The site on this target, a putative restriction endonuclease domain from Chroococcales, poses a mixed chemical problem. Nonpolar side chains on its strands lie near a helix bearing acidic groups, so a binder has to cover hydrocarbon surface without leaving polar atoms short of partners.

Target sequence: MCNNQTYEVFSSDLRVWIPEHKRGVYPDVMVITGDAIFNENRQDEIVNPCLIFEVLSPSTSSYDRGDKFLYYRSISYLKEYILVDQVNYFIEHYTKTENNQWLLQEYQDINDMIKLNSIDIDLKISDIYENISITK

Starting binder, a nanobody: QVQLQESGGGLVQAGGSLRLSCAASGSTSIMARLGWYRQAPGKQRELVAVIVLSAINYADSVKGRFTISRDNAKNTVYLQMDSLRPEDTAVYYCNAILLFRLNVEYWGQGTQVTVSS

A model of the two together, with the target as the first chain:
Amino acid sequence: MCNNQTYEVFSSDLRVWIPEHKRGVYPDVMVITGDAIFNENRQDEIVNPCLIFEVLSPSTSSYDRGDKFLYYRSISYLKEYILVDQVNYFIEHYTKTENNQWLLQEYQDINDMIKLNSIDIDLKISDIYENISITK
Amino acid sequence: QVQLQESGGGLVQAGGSLRLSCAASGSTSIMARLGWYRQAPGKQRELVAVIVLSAINYADSVKGRFTISRDNAKNTVYLQMDSLRPEDTAVYYCNAILLFRLNVEYWGQGTQVTVSS
Repeated sequence: MCNNQTYEVFSSDLRVWIPEHKRGVYPDVMVITGDAIFNENRQDEIVNPCLIFEVLSPSTSSYDRGDKFLYYRSISYLKEYILVDQVNYFIEHYTKTENNQWLLQEYQDINDMIKLNSIDIDLKISDIYENISITK
Repeated sequence: QVQLQESGGGLVQAGGSLRLSCAASGSTSIMARLGWYRQAPGKQRELVAVIVLSAINYADSVKGRFTISRDNAKNTVYLQMDSLRPEDTAVYYCNAILLFRLNVEYWGQGTQVTVSS
């Protein structure tokens, strides 16, 4: 029986601790399967996100695609990383494969569906953008 | 914004059944959490059944008797309540949290369920 019947979803108010890089980061949205694992005895930072969404701004997009993603890849629990652009309708979906590779799939059609396998949901691209303003 | 409308409450004898419905309107946004809470007089509001992303969870007191389901095409969540007991008497509330607005909870106005012995 699948024991991943519980999920926890957090906004940018909860910090992720990345031990390998000694960095704390605040994802825009993160999902945890099962119970949150807190760093030490703290209740304000966790170590086990399975899925992270980042909404790109002009000031953060190079960081989110670069060093931040490098830090996230060291998290063994992390299976999916989704970047949502604010300038255009454009989504980058990174999925960790069995061979420690990351598959990138891009979405530009607002009518497309994206499958988030680690949390077993399908999202329509237009639904993702309903609450995200396009900045130009 | 999301508006939640419950229906299906009422008076039923112990051992009976009711089906609650909660229709969501106003937004097609992705729900991080969608489900049912209840509040009996003088008690705190408590979880009954919830869908978090794709996972379902029930309060221990209702497991095996209540079934939560959803119809994505109608944007509606249901609570099938079987083998009702007097202690299930409460106002039942629909609750939703959107995936990209996790700091905002949406609540319906509630529907009364009364189970007579």

Residues are numbered sequentially along each chain, not by an antibody scheme. All structures and effects on binding described here come from calculation, and none has been measured.

At the outset, the binder's CDR1 meets the target's helix around D127 and E130, CDR2 covers target Y7, V9, I119 and I121, and CDR3 reaches target V29, F53 and residues 9 to 11. Replacements are always in the binder, and each design is compared with the working design, the best up to that point.

The first design combines A55->M in CDR2 with F100->I in CDR3 and is predicted to weaken binding. Beforehand, A55 lies against target Y7 and F100 against target V29, F53 and I128. The variant has no reliable modelled placement, so its contacts are unknown. Isoleucine may fill the nonpolar patch less well than a ring, but the two effects cannot be separated.

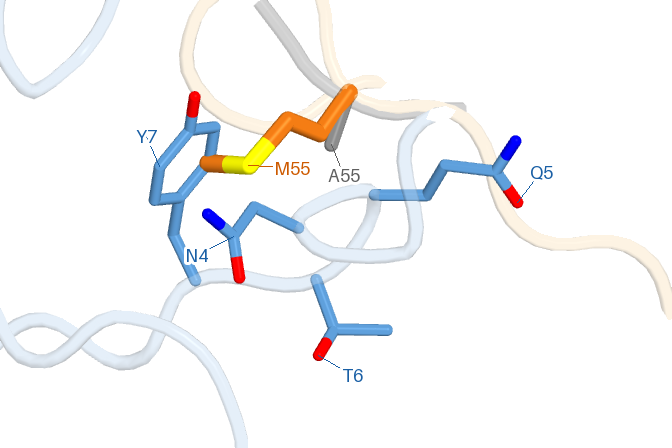
A55->M near target Q5, T6 and Y7, with the variant laid onto the earlier pose; the old side chain is gray, the new one orange and the target blue. In every panel, a dashed line is a polar contact in that particular model; the text goes by what most predictions agree on, which may be fewer bonds.

Replacing I97->E and R101->N in CDR3 is computed to be favorable. Neither position touches the target steadily before or after, and binder S27 loses its hydrogen bond to target E130, so the contacts do not explain the gain. Both replacements enter the working design.

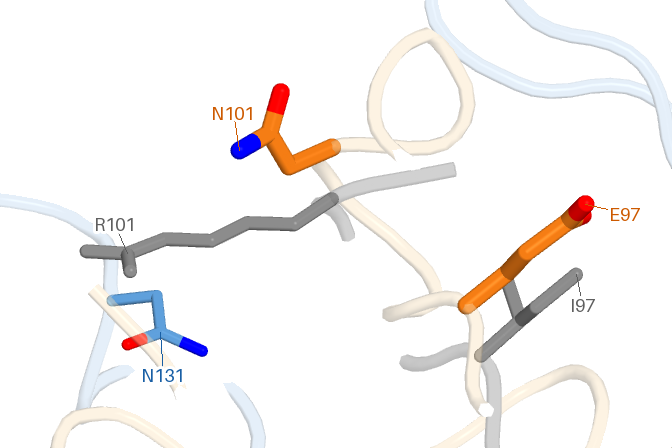
R101->N and I97->E, shown with target N131.

A design with I30->T in CDR1 and L53->F and S54->T in CDR2 is predicted to strengthen binding. T30 keeps contact with target D127 and I128, gives up L123, and adds a hydrogen bond to N131 that isoleucine's side chain cannot make. Binder F53 covers the same target residues as leucine: Y7, V9, V31, I119 and I121. Position 54 trades hydrogen bonds to the backbone of target I119 and D120 for bonds to N3 and Y7. The gain belongs to the set, and all three are carried forward.

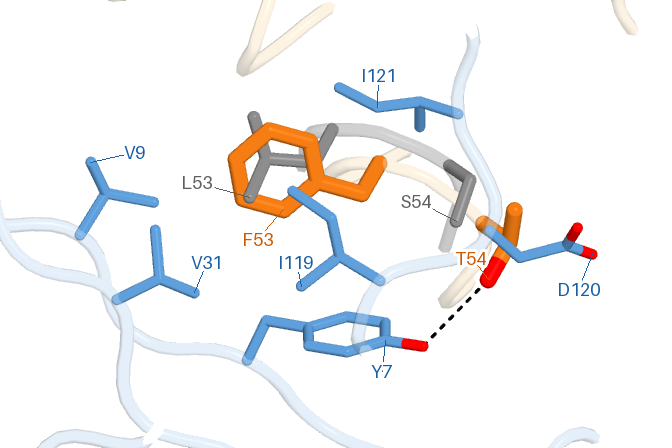
L53->F and S54->T among target Y7, V9, V31, I119, D120 and I121.

Together, S29->M and T30->F in CDR1 and V52->A in CDR2 are computed to be strongly unfavorable. S29 hydrogen-bonds to target D127 and the K124 backbone, whereas M29 finds no steady partner. F30 loses the bond to target N131 and only grazes D127 and E130. The binder shifts, with A52 meeting target V9 instead of Y7 and binder F53 leaving Y7 and V31. The damage spans both loops and cannot be assigned to one replacement.

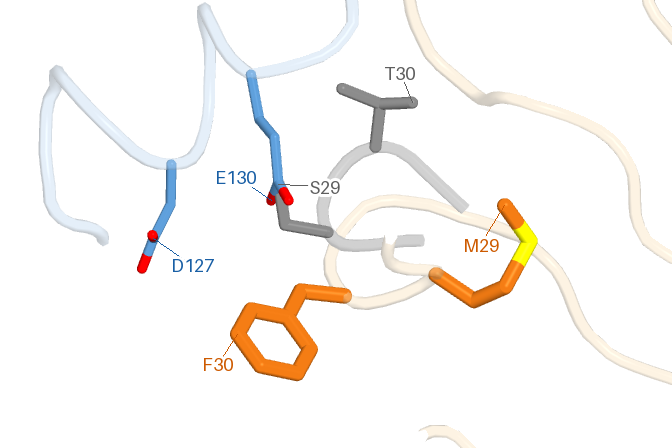
S29->M and T30->F near target D127 and E130, with the old binder laid onto the new pose.

Pairing T30->F with L98->M in CDR3 is predicted to weaken binding. The ring settles against target I121 and L123, giving up threonine's contacts with D127 and I128 and its bond to N131. Position 98 only brushes target N131 as either residue. The new nonpolar contact apparently fails to repay what CDR1 loses along the helix, and the working design stands.

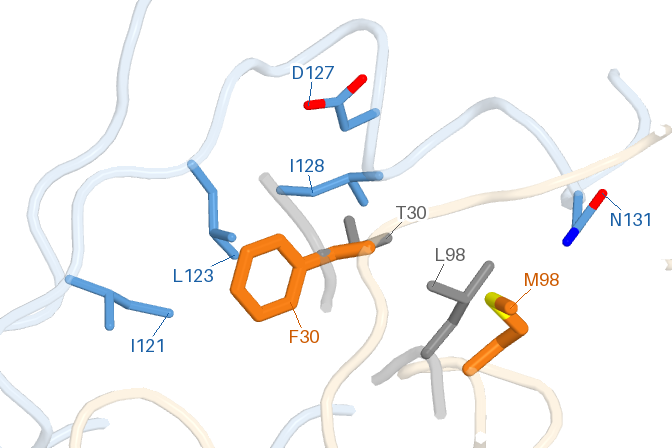
T30->F and L98->M with target I121, L123, D127, I128 and N131.

N103->Q in CDR3 leaves predicted binding essentially unchanged. Asparagine lightly touches target S11 and D13, and glutamine only S11. Lengthening an amide at the edge of the interface seems to matter little, and N103 is kept.

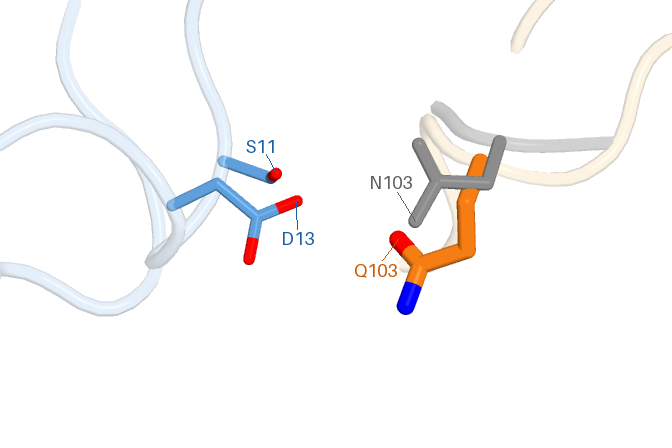
N103->Q beside target S11 and D13.

The CDR3 combination L99->G, F100->Y and L102->Y is computed to be highly unfavorable. In the working design, L99 contacts target V29, F53 and L123; F100 sits among V29, F53, V55, I128 and I132; and L102 rests on V9, F10 and S11. The variant cannot be placed with confidence. Glycine removes a nonpolar side chain and tyrosine may push a hydroxyl into hydrocarbon surroundings, either of which could contribute.

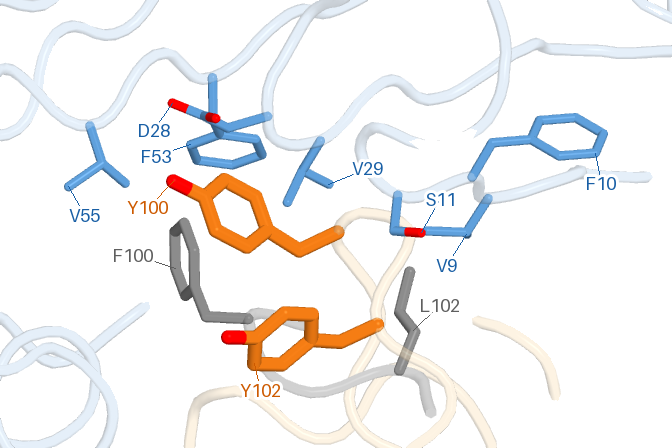
F100->Y and L102->Y near target V9, F10, S11, V29, F53 and V55, with the variant laid onto the earlier pose.

T30->I alone, which restores the starting residue, is predicted to weaken binding sharply. Isoleucine touches target L123, D127 and I128 but forfeits the hydrogen bond to N131. Binder Q1, S27 and S29 also lose contacts with target N131, D127 and L123, respectively. Both side chains are beta-branched, so threonine's hydroxyl or smaller size probably helps seat CDR1. T30 stays.

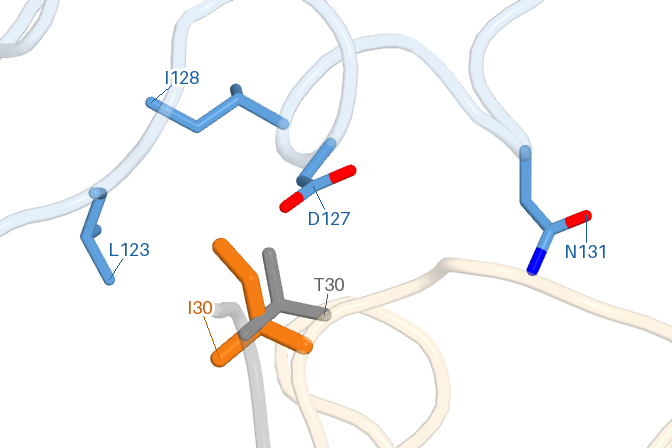
T30->I with target L123, D127, I128 and N131.

A large loss of binding is predicted for S27->K in CDR1 with L102->G in CDR3. S27 originally touches target D127, and L102 covers V9, F10 and S11; no dependable model of the new complex emerges. Lysine might be expected to suit the acidic helix, but any such benefit does not rescue a design that also strips away the leucine side chain.

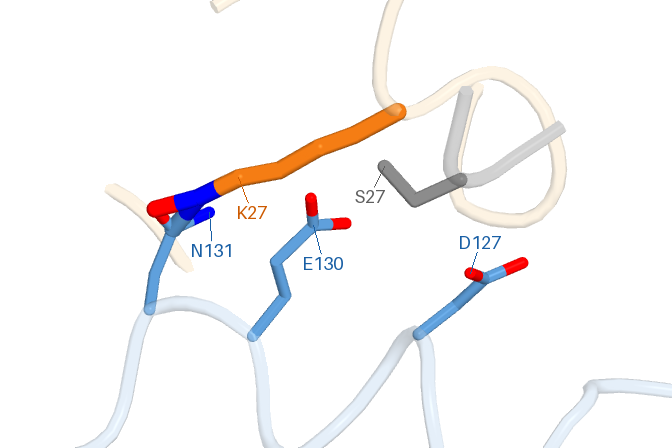
S27->K near target D127, E130 and N131.

The single replacement L99->V is computed to be unfavorable. Valine still meets target V29 and F53 but no longer reaches L123. Nonpolar character alone thus appears insufficient, and leucine, with its extra carbon, is retained.

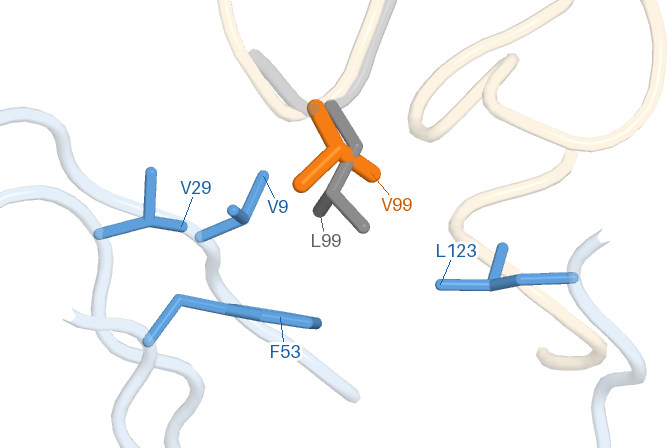
L99->V with target V9, V29, F53 and L123.

Combining F53->L, L99->F and F100->Y is predicted to weaken binding greatly. These positions cover the target's nonpolar surface from Y7 and I119 across to V55 and I132, and the variant's position on the target is unresolved. Crowding at 99, a buried hydroxyl at 100 and reduced coverage at 53 are all possible causes.

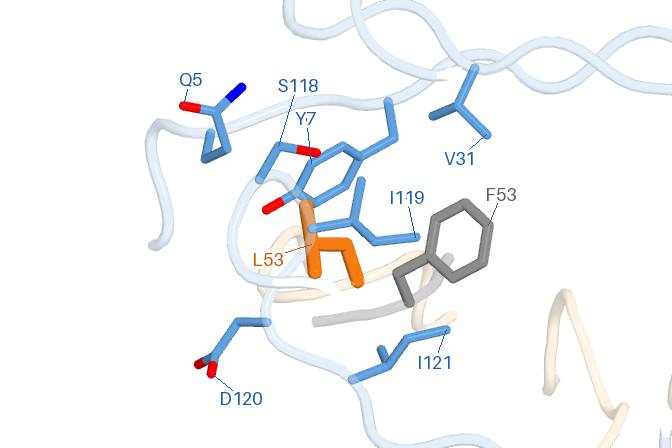
F53->L near target Y7, V31, I119 and I121, with the variant laid onto the earlier pose.

With F53->L and A55->L, both in CDR2, the computed effect is unfavorable. L53 touches the same target residues as the ring it replaces, and L55 adds Q5 to alanine's contacts with target T6 and Y7. Meanwhile binder T30 loses its bond to target N131. A wider reach evidently need not mean a better fit, and F53 and A55 remain.

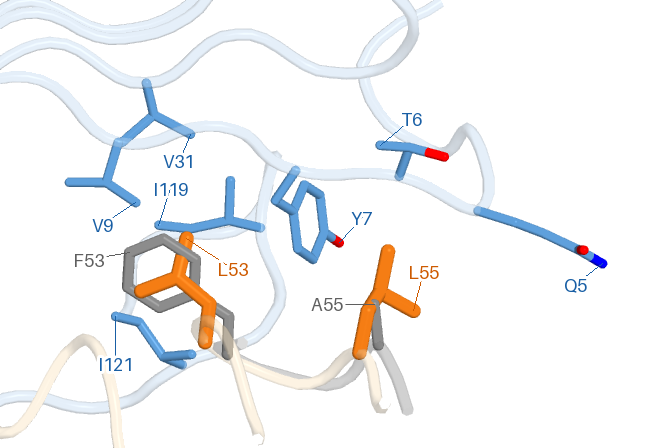
F53->L and A55->L with target Q5, T6, Y7, V9, V31, I119 and I121.

S29->L in CDR1 is predicted to strengthen binding. Serine's contacts with target L123, K124 and D127 disappear, and leucine makes no steady ones. The binder shifts, however: its T28 and T30 now hydrogen-bond to target D127, and its M31 meets I128 as T30 leaves that residue. The benefit seems indirect, arising from a reseated loop. Methionine at 29 also lacked contacts, but its companion replacements prevent a clean comparison. L29 joins the working design.

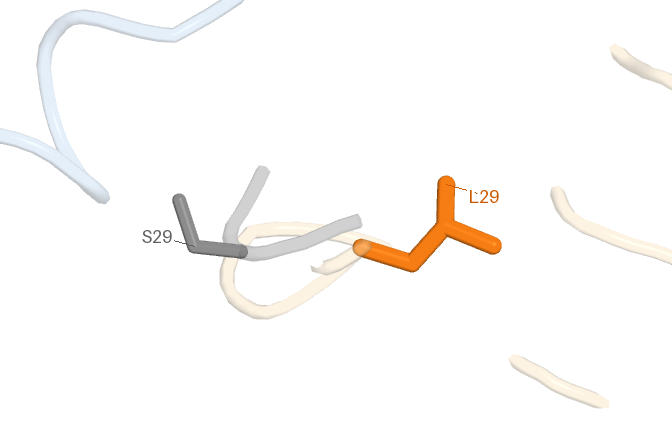
S29->L, with the old binder laid onto the new pose and no target residue close enough to be drawn.

The CDR1 pair S27->G and L29->H is computed to be markedly unfavorable. Glycine loses serine's hydrogen bond to target E130, and H29 forms one to that residue instead. The binder moves again, gaining some CDR2 contacts while T28 and T30 both lose their bonds to target D127. The histidine bond apparently cannot make up for these losses, and the pair is dropped.

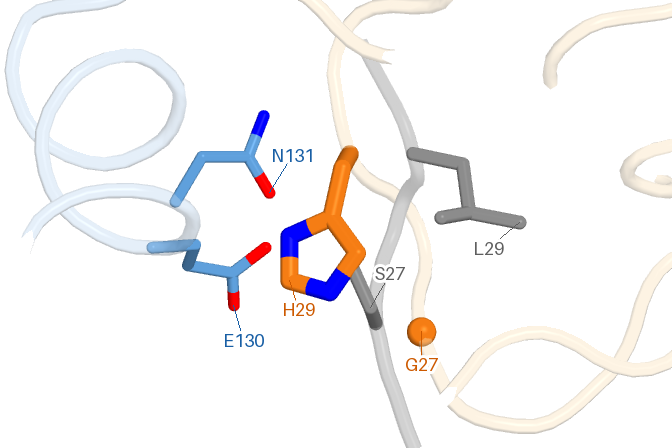
L29->H and S27->G near target E130 and N131.

For T30->A and R33->K in CDR1 with L99->D in CDR3, the prediction is much weaker binding. In the working design, T30 hydrogen-bonds to target D127, R33 bonds to the backbone of target V9, and L99 lies against V9. The variant yields no trustworthy arrangement. Alanine lacks the hydroxyl, lysine offers fewer hydrogen-bond donors, and aspartate puts charge by a nonpolar residue, so the cause is not isolated.

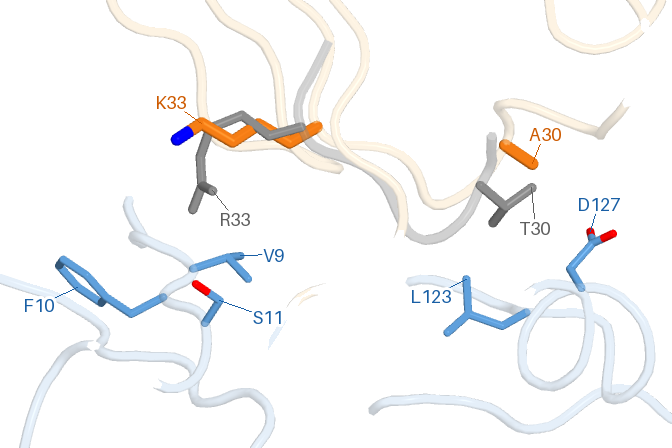
T30->A and R33->K near target V9, F10, S11, L123 and D127, with the variant laid onto the earlier pose.

The best design overall carries S29->L, I30->T, L53->F, S54->T, I97->E and R101->N. It is predicted to bind far more strongly than the starting nanobody, and its interface is modelled with confidence.

Final sequence: QVQLQESGGGLVQAGGSLRLSCAASGSTLTMARLGWYRQAPGKQRELVAVIVFTAINYADSVKGRFTISRDNAKNTVYLQMDSLRPEDTAVYYCNAELLFNLNVEYWGQGTQVTVSS

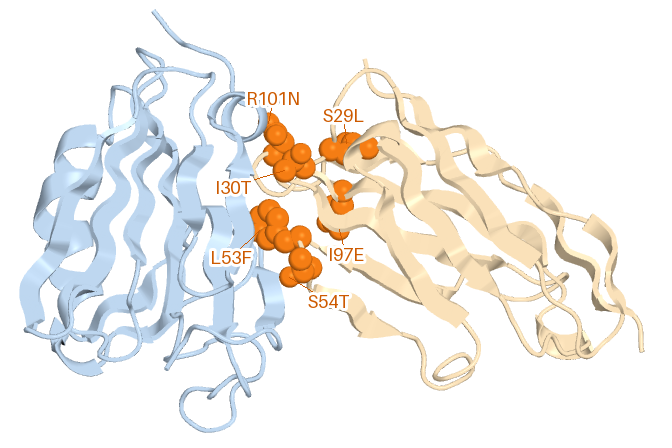
The whole final complex, with the target pale blue, the binder pale orange and side chains that differ from the start as orange spheres.

The predictions favor a binder that covers the strands with large nonpolar side chains and meets the helix with small hydroxyl-bearing ones. Binder F100 lies among target V29, F53, V55, I128 and I132, binder F53 covers target Y7, V9 and I119 to L123, and binder L99 meets target V9. Leucine is preferred to valine at 99, while the case for the two rings rests on combined replacements. At the helix, binder T28 and T30 hydrogen-bond to target D127 and S27 to E130, an arrangement seen with leucine at 29. Binder R33 and N101 bond to the target backbone at V9 and N131, and T54 and A55 bond to Y7.

The clearest changes to avoid are a larger nonpolar residue at 30 and a shorter one at 99. Designs with isoleucine or tyrosine at 100, glycine or tyrosine at 102, or a bulkier residue at 55 are also computed to be unfavorable, although none of these replacements is tested alone.